The chemical problem at this site is a mixed one. Two faces of helix offer a greasy patch of methionine, leucine, isoleucine and tyrosine, while acidic and lysine side chains sit around it and a strand and loop expose backbone that wants hydrogen bonds. A binder has to bury oily side chains in the middle without leaving polar groups stranded at the rim. The target is a PIN domain-containing protein from the Patescibacteria group; the binder is a nanobody, numbered here sequentially along the chain shown. Structures and binding outcomes alike are computed, not measured at the bench. Each step starts from the reference, the running best design, and a variant replaces it only when predicted to be better.

Target sequence: MMKLYLDNSFLNRPFDNPNVVQNRLEAEILFLILRLVRERKVILVNSAMIEYENSLNPFPERKAFIKEFLKNSKIYQNVDEEIYFEAKRIVKKFKIKPIDALHLATAIKAKVDYFITCDYNLVRKFKGKLKVITPLNFLREYEKYKN
Starting nanobody sequence: QVQLVESGGGLVQAGGSLRLSCAASGNFVLFRGWGWYRQTPGSQRELVATIFTMRDDDAGNTNYVDSVKGRFTISGDNAKNTVYLQMSSLKPEDTAVYYCNLITFSRSGRGLQNYWGQGTQVTVSS

In silico complex, binder last:
């Protein structure tokens, strides 16, 4: 069963300016993923990095929404020394910010099938084996998976 | 067992500067999510600035509340397990108790470990 890691840029999308069509579409894909998780068609992965970033969210309604969304996860990945050293390697190799590198390293340790982000700079910069993709590209990949 | 000790508060004239320090005791961690918060009587504690650093790198992602951007600078010294808040162009509305916060990732525990200092008073007179 496919394992998905959704970063905080994607989890926050329902609260971003809805007049930007892309924000609205990405929010719709987030809710589709939630339905797939509840139907046991995909597995949602939570992590210490996702919870850390959400703990800094100054908007209580967003913080609460993301907390409730993450209760649908079956897998939680803590941060450890292996993740630390992998994150350092990612920072050096791809010039990716430490927080993003920690998310990627955490997802690699959890052996997720897709890392889904609304940060298109991150998608462009990361050239490792982990599949880092946009919500729209995930939808295209999922439709192929279904046949 | 991590204890946080703030220092550097005090009384200062408007337009002046102060540097707050917060030293953490105990064993070091792989990552440090430092924060400075402030609080006035009768109000909720307000986030002022954050810095996220990896164990061996003092450079990190910083964030500031809009009211202090350009006036305050957060920085870390991981070798001393210490975070700083350089406050410049101080205004009377910056008067508050300032609290140091550290969020860490423990090897032995699940998720986040969250520590708070006891606070240091900053008073800006007009």
């Amino acid at each position: 069963m496919m394992k998905l890691y959704l970063d905080n840029s994607f989890l926050n999308r329902p609260f971003d300016n809805p007049n930007v069509v892309q924000n609205r579409l990405e929010a719709e894909i987030l809710f589709l993923i939630l339905r797939l998780v509840r139907e046991r068609k995909v597995i949602l992965v939570n992590s210490a990095m996702i919870e850390y970033e959400n703990s800094l969210n100054p908007f209580p309604e967003r913080k609460a929404f993301i907390k409730e969304f993450l209760k649908n996860s079956k897998i939680y990945q803590n941060v450890d020394e292996e993740i630390y050293f992998e994150a350092k390697r990612i920072v050096k190799k791809f010039k990716i910010k430490p927080i993003d590198a920690l998310h990627l390293a955490t997802a690699i340790k959890a052996k997720v099938d897709y890392f889904i982000t609304c940060d298109y700079n991150l998608v462009r910069k990361f050239k490792g084996k982990l599949k880092v993709i946009t919500p729209l590209n995930f939808l295209r990949e999922y439709e192929k998976y279904k046949n | 067992q991590v204890q946080l000790v703030e220092s550097g508060g005090g009384l200062v004239q408007a337009g002046g500067s102060l540097r707050l320090s917060c030293a953490a005791s105990g064993n070091f961690v792989l990552f440090r999510g430092w924060g400075w918060y402030r609080q006035t009587p009768g109000s909720q504690r307000e986030l002022v600035a954050t810095i996220f650093t990896m164990r061996d790198d003092d450079a990190g992602n910083t964030n500031y509340v809009d009211s202090v951007k350009g006036r305050f600078t957060i920085s870390g010294d991981n070798a001393k397990n210490t975070v700083y808040l350089q406050m410049s162009s101080l205004k009377p509305e910056d008067t508050a108790v300032y609290y140091c916060n550290l969020i860490t990732f423990s090897r032995s525990g699940r998720g986040l470990q969250n520590y708070w200092g006891q606070g240091t008073q900053v008073t800006v007179s007009s």

In the starting model, binder CDR2 fills the greasy center: F52 lies against target M49, Y52, I99 and L102, and M54 against Y84, A87, K88 and P98. Binder L30 in CDR1 covers target D80, E81 and Y84. CDR3 supplies I103 against Y52, F105 against A48, M49 and V79, and backbone hydrogen bonds from G109 and G111 to N78.

The first step is L112Q, in CDR3. Affinity for the target is predicted to be about maintained relative to the reference, which stays. L112 packs against target E51 and Y52; Q112 makes only light contact there and with S55. Binder R110 gains a salt bridge with E51, which may offset the lost greasy contact.

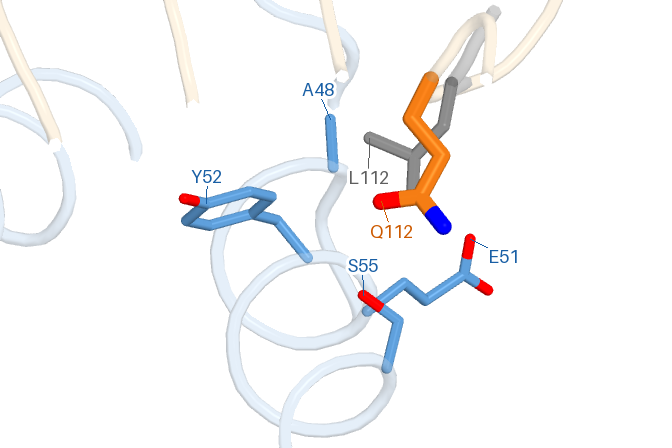
L112Q beside target A48, E51, Y52 and S55, with the old side chain gray, the new one orange and the target blue. Each close-up shows one of several predicted models, with close polar atoms joined by dashes; some don't hold up in repeat predictions, and the text doesn't count them.

The next step combines L30A, M54V and R110I. Against the target, this variant is predicted to perform far worse than the reference, which is kept. L30 and M54 cover much of the Y84 side of the site, and R110 rests on Y76. The model gives no reliable placement for the variant, so its new contacts are unknown. All three side chains become smaller or lose charge, a plausible cause, but the shares cannot be separated.

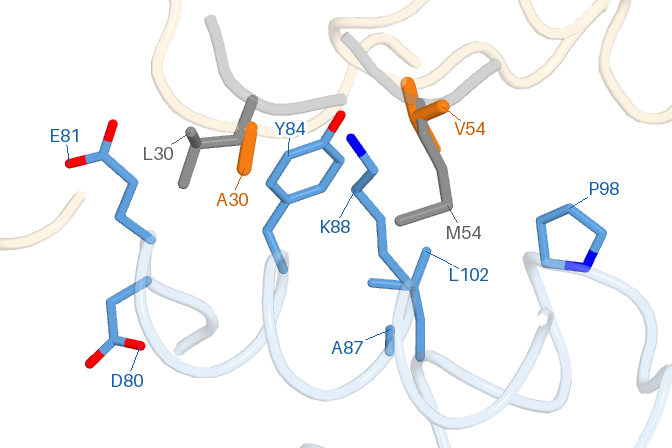
L30A and M54V near target D80, E81, Y84, A87, K88, P98 and L102.

Step three joins G33A in CDR1 with S106F and L112T in CDR3. With these changes the binder is predicted to hold the target far less avidly, and the reference stands. G33 and S106 have only slight contact, with target Y52 and N78 respectively, while L112 packs on E51 and Y52. The added bulk of F106 may be hard to accommodate, but the uncertain pose cannot confirm this or clear the other two changes.

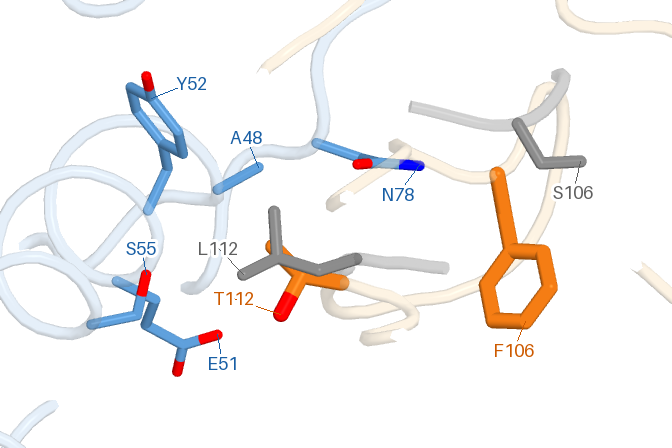
S106F and L112T near target A48, E51, Y52, S55 and N78.

Step four is I103G alone, in CDR3. Recognition of the target is predicted to be far poorer than in the reference, so I103 is retained. I103 packs on target Y52. Glycine has no side chain to offer that ring, which probably accounts for much of the loss, although the variant's own pose is not dependable.

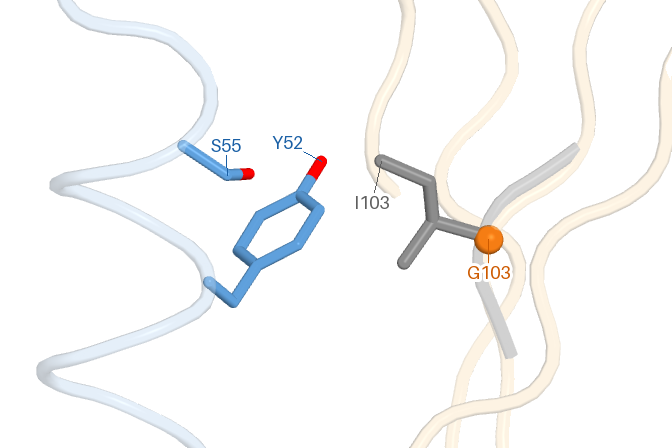
I103G laid onto the earlier design's pose, near target Y52 and S55.

Step five is S106H. Predicted affinity turns out about unchanged, and the reference is not replaced. S106 only grazes target N78, and H106 settles into no lasting contact with the target. With so little side-chain contact to lose, a near-neutral result is unsurprising.

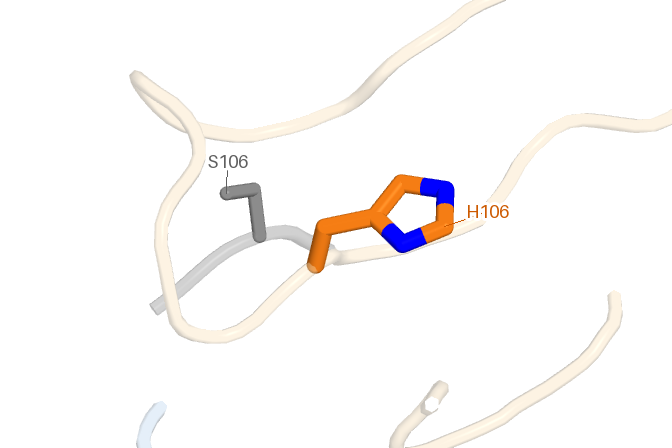
S106H in CDR3, with no target residue close enough to be drawn.

Step six brings together M54L, R110G and L112Q. Affinity is predicted to decrease relative to the reference, which carries on. M54 packs on target Y84, A87, K88 and P98, R110 on Y76, and L112 on E51 and Y52. L112Q alone is nearly neutral, so the drop probably involves another change or the combination. R110G removes a long charged side chain, but no trustworthy pose shows what follows.

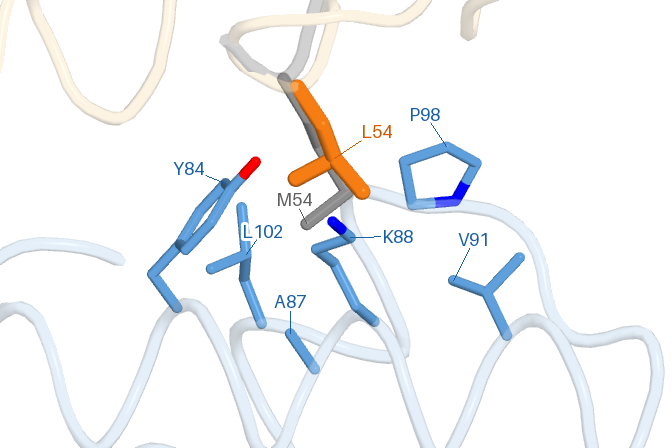
M54L near target Y84, A87, K88, V91, P98 and L102.

Step seven combines F52M in CDR2 with G111V and L112V in CDR3. The variant is predicted to perform far worse against the target than the reference, which remains. F52 spans target M49, Y52, I99 and L102, and G111 hydrogen-bonds through its backbone to Y76 and N78. Losing the aromatic ring at 52 may hurt, as may a bulkier residue at 111; the unresolved pose leaves both possible.

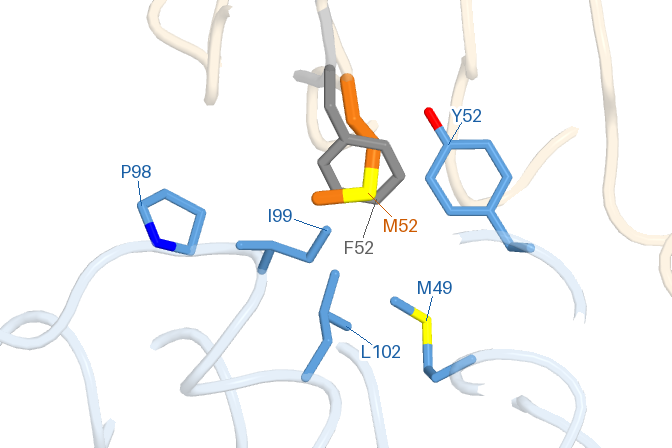
F52M near target M49, Y52, P98, I99 and L102.

Step eight sets L30A and M54T in the CDR1 and CDR2 loops beside G109Q in CDR3. The binder is predicted to bind less avidly than the reference, and none of the three is kept. L30 covers D80, E81 and Y84 of the target, M54 covers Y84, A87, K88 and P98, and G109 offers its backbone to N78. Alanine and threonine are both smaller than what they replace, so lost burial is a reasonable suspicion, but the model settles on no clear arrangement.

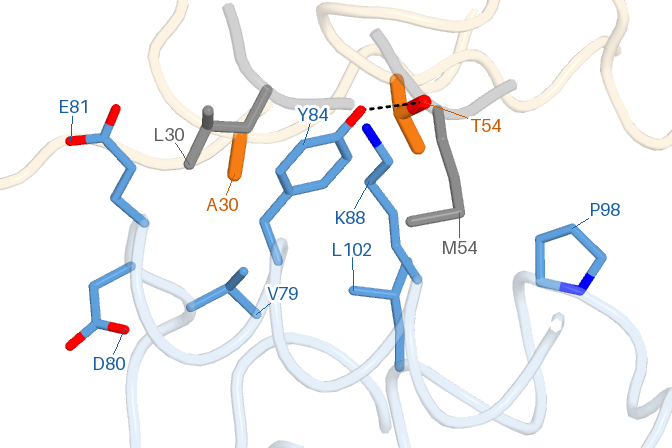
L30A and M54T near target V79, D80, E81, Y84, K88, P98 and L102.

Step nine combines T50Y, F52Y and I103G. Recognition of the target is predicted to be far poorer than in the reference, which holds its place. T50 packs on target L56, F52 on M49, Y52, I99 and L102, and I103 on Y52. I103G is damaging by itself in the predictions, so it may explain much of this result; the effects of the two tyrosines stay hidden.

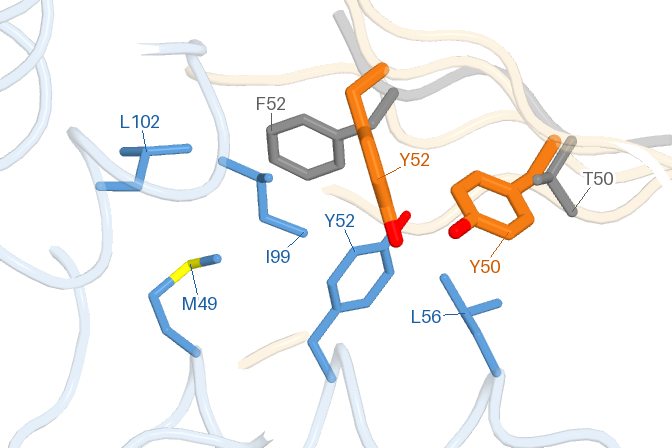
T50Y and F52Y near target M49, Y52, L56, I99 and L102.

Step ten returns to position 112 with L112H alone. Predicted affinity is about unchanged, and the reference keeps its leucine. H112 still packs on target E51 but no longer on Y52. Like glutamine before it, histidine suggests that this spot tolerates a polar side chain when nothing else changes.

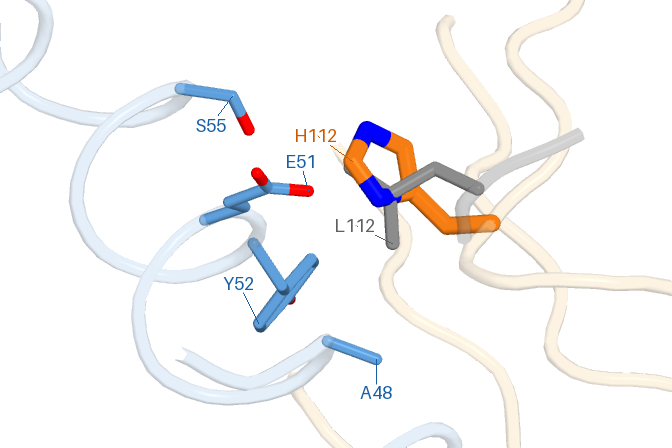
L112H near target A48, E51, Y52 and S55.

Step eleven joins F31Y and G33V in CDR1 with R107N in CDR3. Affinity for the target is predicted to decrease greatly relative to the reference, which stays in use. F31 packs on target L102, G33 lightly touches Y52, and R107 lies against E81. R107N gives up a positive charge beside an acidic residue, one possible cost among three; without a firm pose they cannot be ranked.

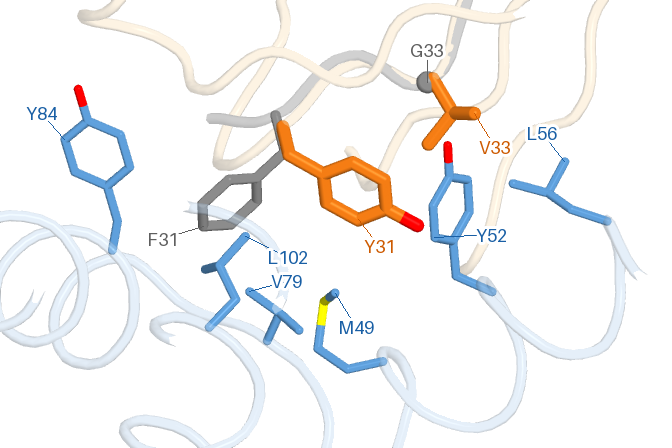
F31Y and G33V laid onto the earlier design's pose, near target M49, Y52, L56, V79, Y84 and L102.

Step twelve is F105E, a single change in CDR3. Against the target, the variant is predicted to perform better than the reference, and E105 is carried forward. F105 packs on A48, M49 and V79, whereas E105 only brushes N78 and V79. The backbones of binder D56 and S106 gain hydrogen bonds to Y84 and N78, which may repay the lost greasy contact. E105's own contacts do not explain the gain.

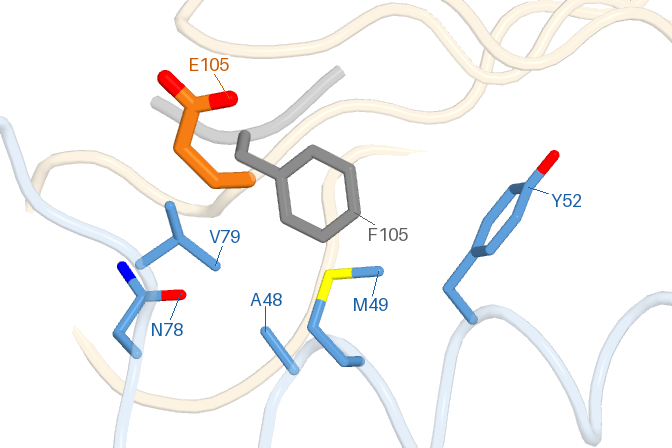
F105E near target A48, M49, Y52, N78 and V79.

Step thirteen, built on that new reference, combines F31V, M54S and E105S. The binder is predicted to bind far less avidly, and the reference is unchanged. F31 now packs on target V79, M54 still covers Y84, A87, K88 and P98, and E105 has only light contact. Valine and serine bury less surface than phenylalanine and methionine, a likely cost, though the variant has no dependable pose.

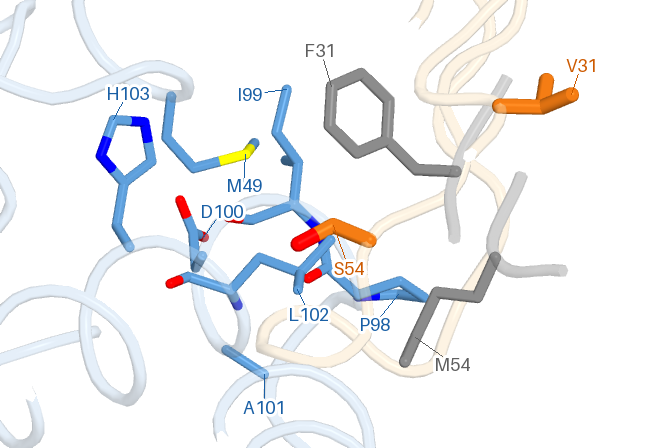
F31V and M54S laid onto the earlier design's pose, near target M49, P98, I99, D100, A101, L102 and H103.

Step fourteen combines L30F, D57V and G109A. Recognition of the target is predicted to improve over the reference, and all three changes are carried forward. F30 keeps L30's contacts with V79, D80, E81 and Y84. V57 lightly meets K88, V91 and P98 where D57 has no steady contact, and A109 stays near Y76 and N78. M54 also reaches L102, and the S108 backbone bonds to N78, while R55 loses its salt bridge with E81. Extra greasy contact may help, but no single change earns the credit.

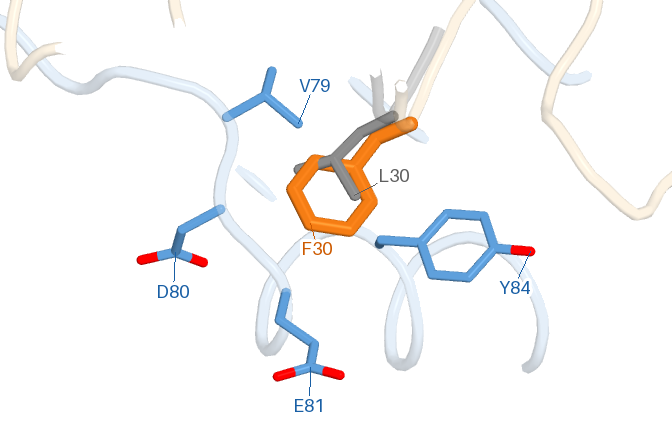
L30F near target V79, D80, E81 and Y84.

Step fifteen takes this newer reference and applies R55A, R110G and L112Q. Predicted affinity turns out far lower, so all three are dropped. R55 packs on target Y84, R110 lightly touches Y76, and L112 packs on A48, E51 and Y52. Two positive charges disappear from a site with acidic residues nearby, which may matter, but the pose is too uncertain to apportion the loss.

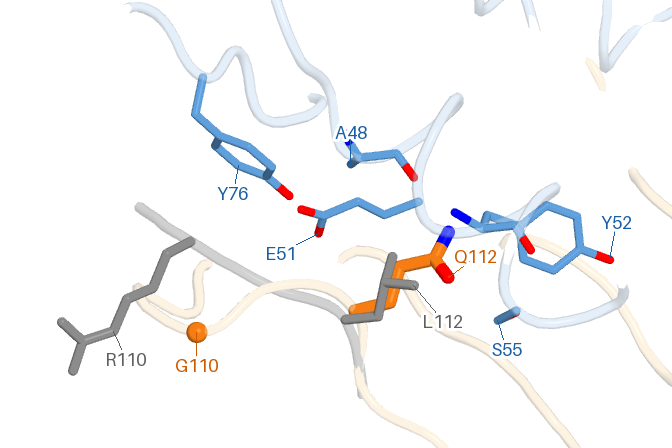
R110G and L112Q laid onto the earlier design's pose, near target A48, E51, Y52, S55 and Y76.

Step sixteen combines F30Y, M54L and I103N. Affinity for the target is predicted to increase relative to the reference, and the trio is carried forward. Y30 keeps D80, E81 and Y84 but leaves V79; L54 keeps Y84, A87, P98 and L102 but leaves K88; N103 still packs on Y52. Backbone hydrogen bonds appear from R55 to Y84 and from A109 and G111 to N78, while those from D56 to Y84 and S106 to N78 vanish, as does F31's contact with M49. The rearranged bonding may contribute, but the three changes remain unseparated.

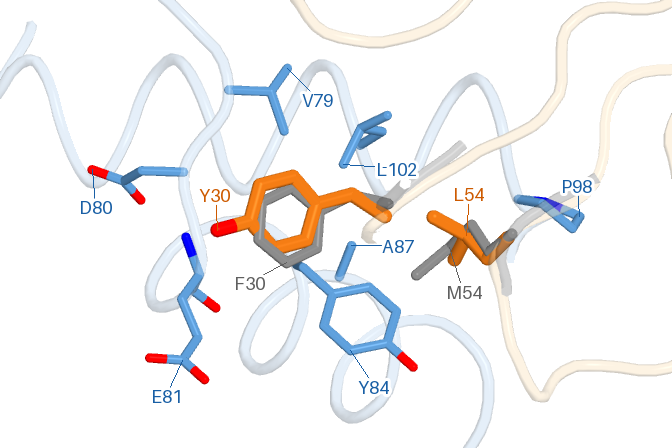
F30Y and M54L near target V79, D80, E81, Y84, A87, P98 and L102.

Step seventeen combines Y30F, R55A and L112Q. Against the target, this variant is predicted to perform worse than the reference, which is retained. F30 touches the same D80, E81 and Y84 as Y30, and A55 keeps both its packing on Y84 and its backbone hydrogen bond. Q112 stays on Y52 but loses A48. These small differences do not fully explain the decline; losing R55's charge is one possible factor.

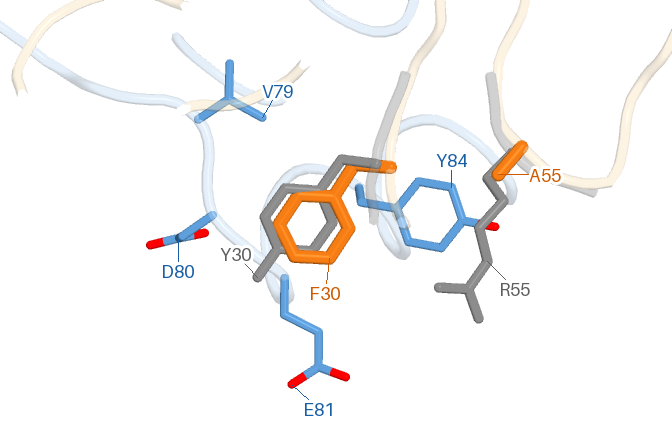
Y30F and R55A near target V79, D80, E81 and Y84.

The best design overall is therefore the one from step sixteen, predicted to be far better than the start. It carries L30Y, M54L, D57V, I103N, F105E and G109A.

Final nanobody sequence: QVQLVESGGGLVQAGGSLRLSCAASGNFVYFRGWGWYRQTPGSQRELVATIFTLRDVDAGNTNYVDSVKGRFTISGDNAKNTVYLQMSSLKPEDTAVYYCNLNTESRSARGLQNYWGQGTQVTVSS

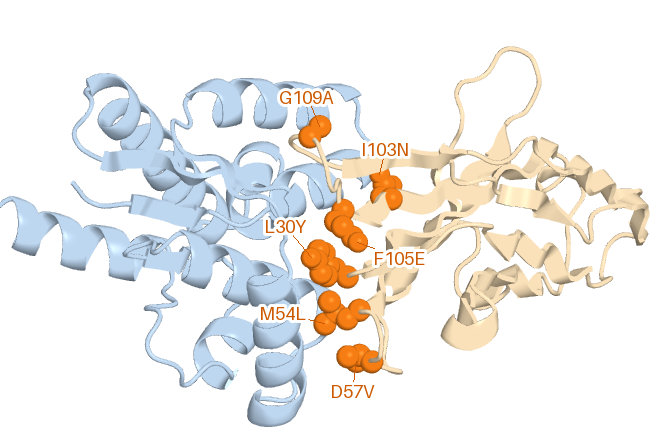
The whole final complex, target pale blue and binder pale orange, with side chains that differ from the start as orange spheres.

What the predictions favor is a greasy center with a well-bonded edge. At binder 52, phenylalanine spans target M49, Y52, P98, I99 and L102; methionine and tyrosine appear only in losing combinations, so keeping phenylalanine is prudent rather than proven. Position 54 wants a sizeable greasy side chain: leucine sits in the best design, though it also appears in one losing set, while valine, threonine and serine occur only in losing sets. Position 30 suits a large side chain over D80, E81 and Y84, with tyrosine in the final design and alanine best avoided.

Position 103 needs a side chain that meets Y52. Asparagine can do so, while glycine is the clearest single change to avoid. Position 105 favors glutamate over phenylalanine, even though its contacts do not show why. Position 112 accepts glutamine or histidine alone at little predicted cost, but leucine remains in the best design. Along the strand and loop, the backbones of A109 and G111 bond to N78, so bulky replacements there deserve caution. The arginines at 55 and 110 are worth keeping: R55 packs on Y84, R110 pairs with E51, and their removal features only in losing combinations, where its own cost is not isolated.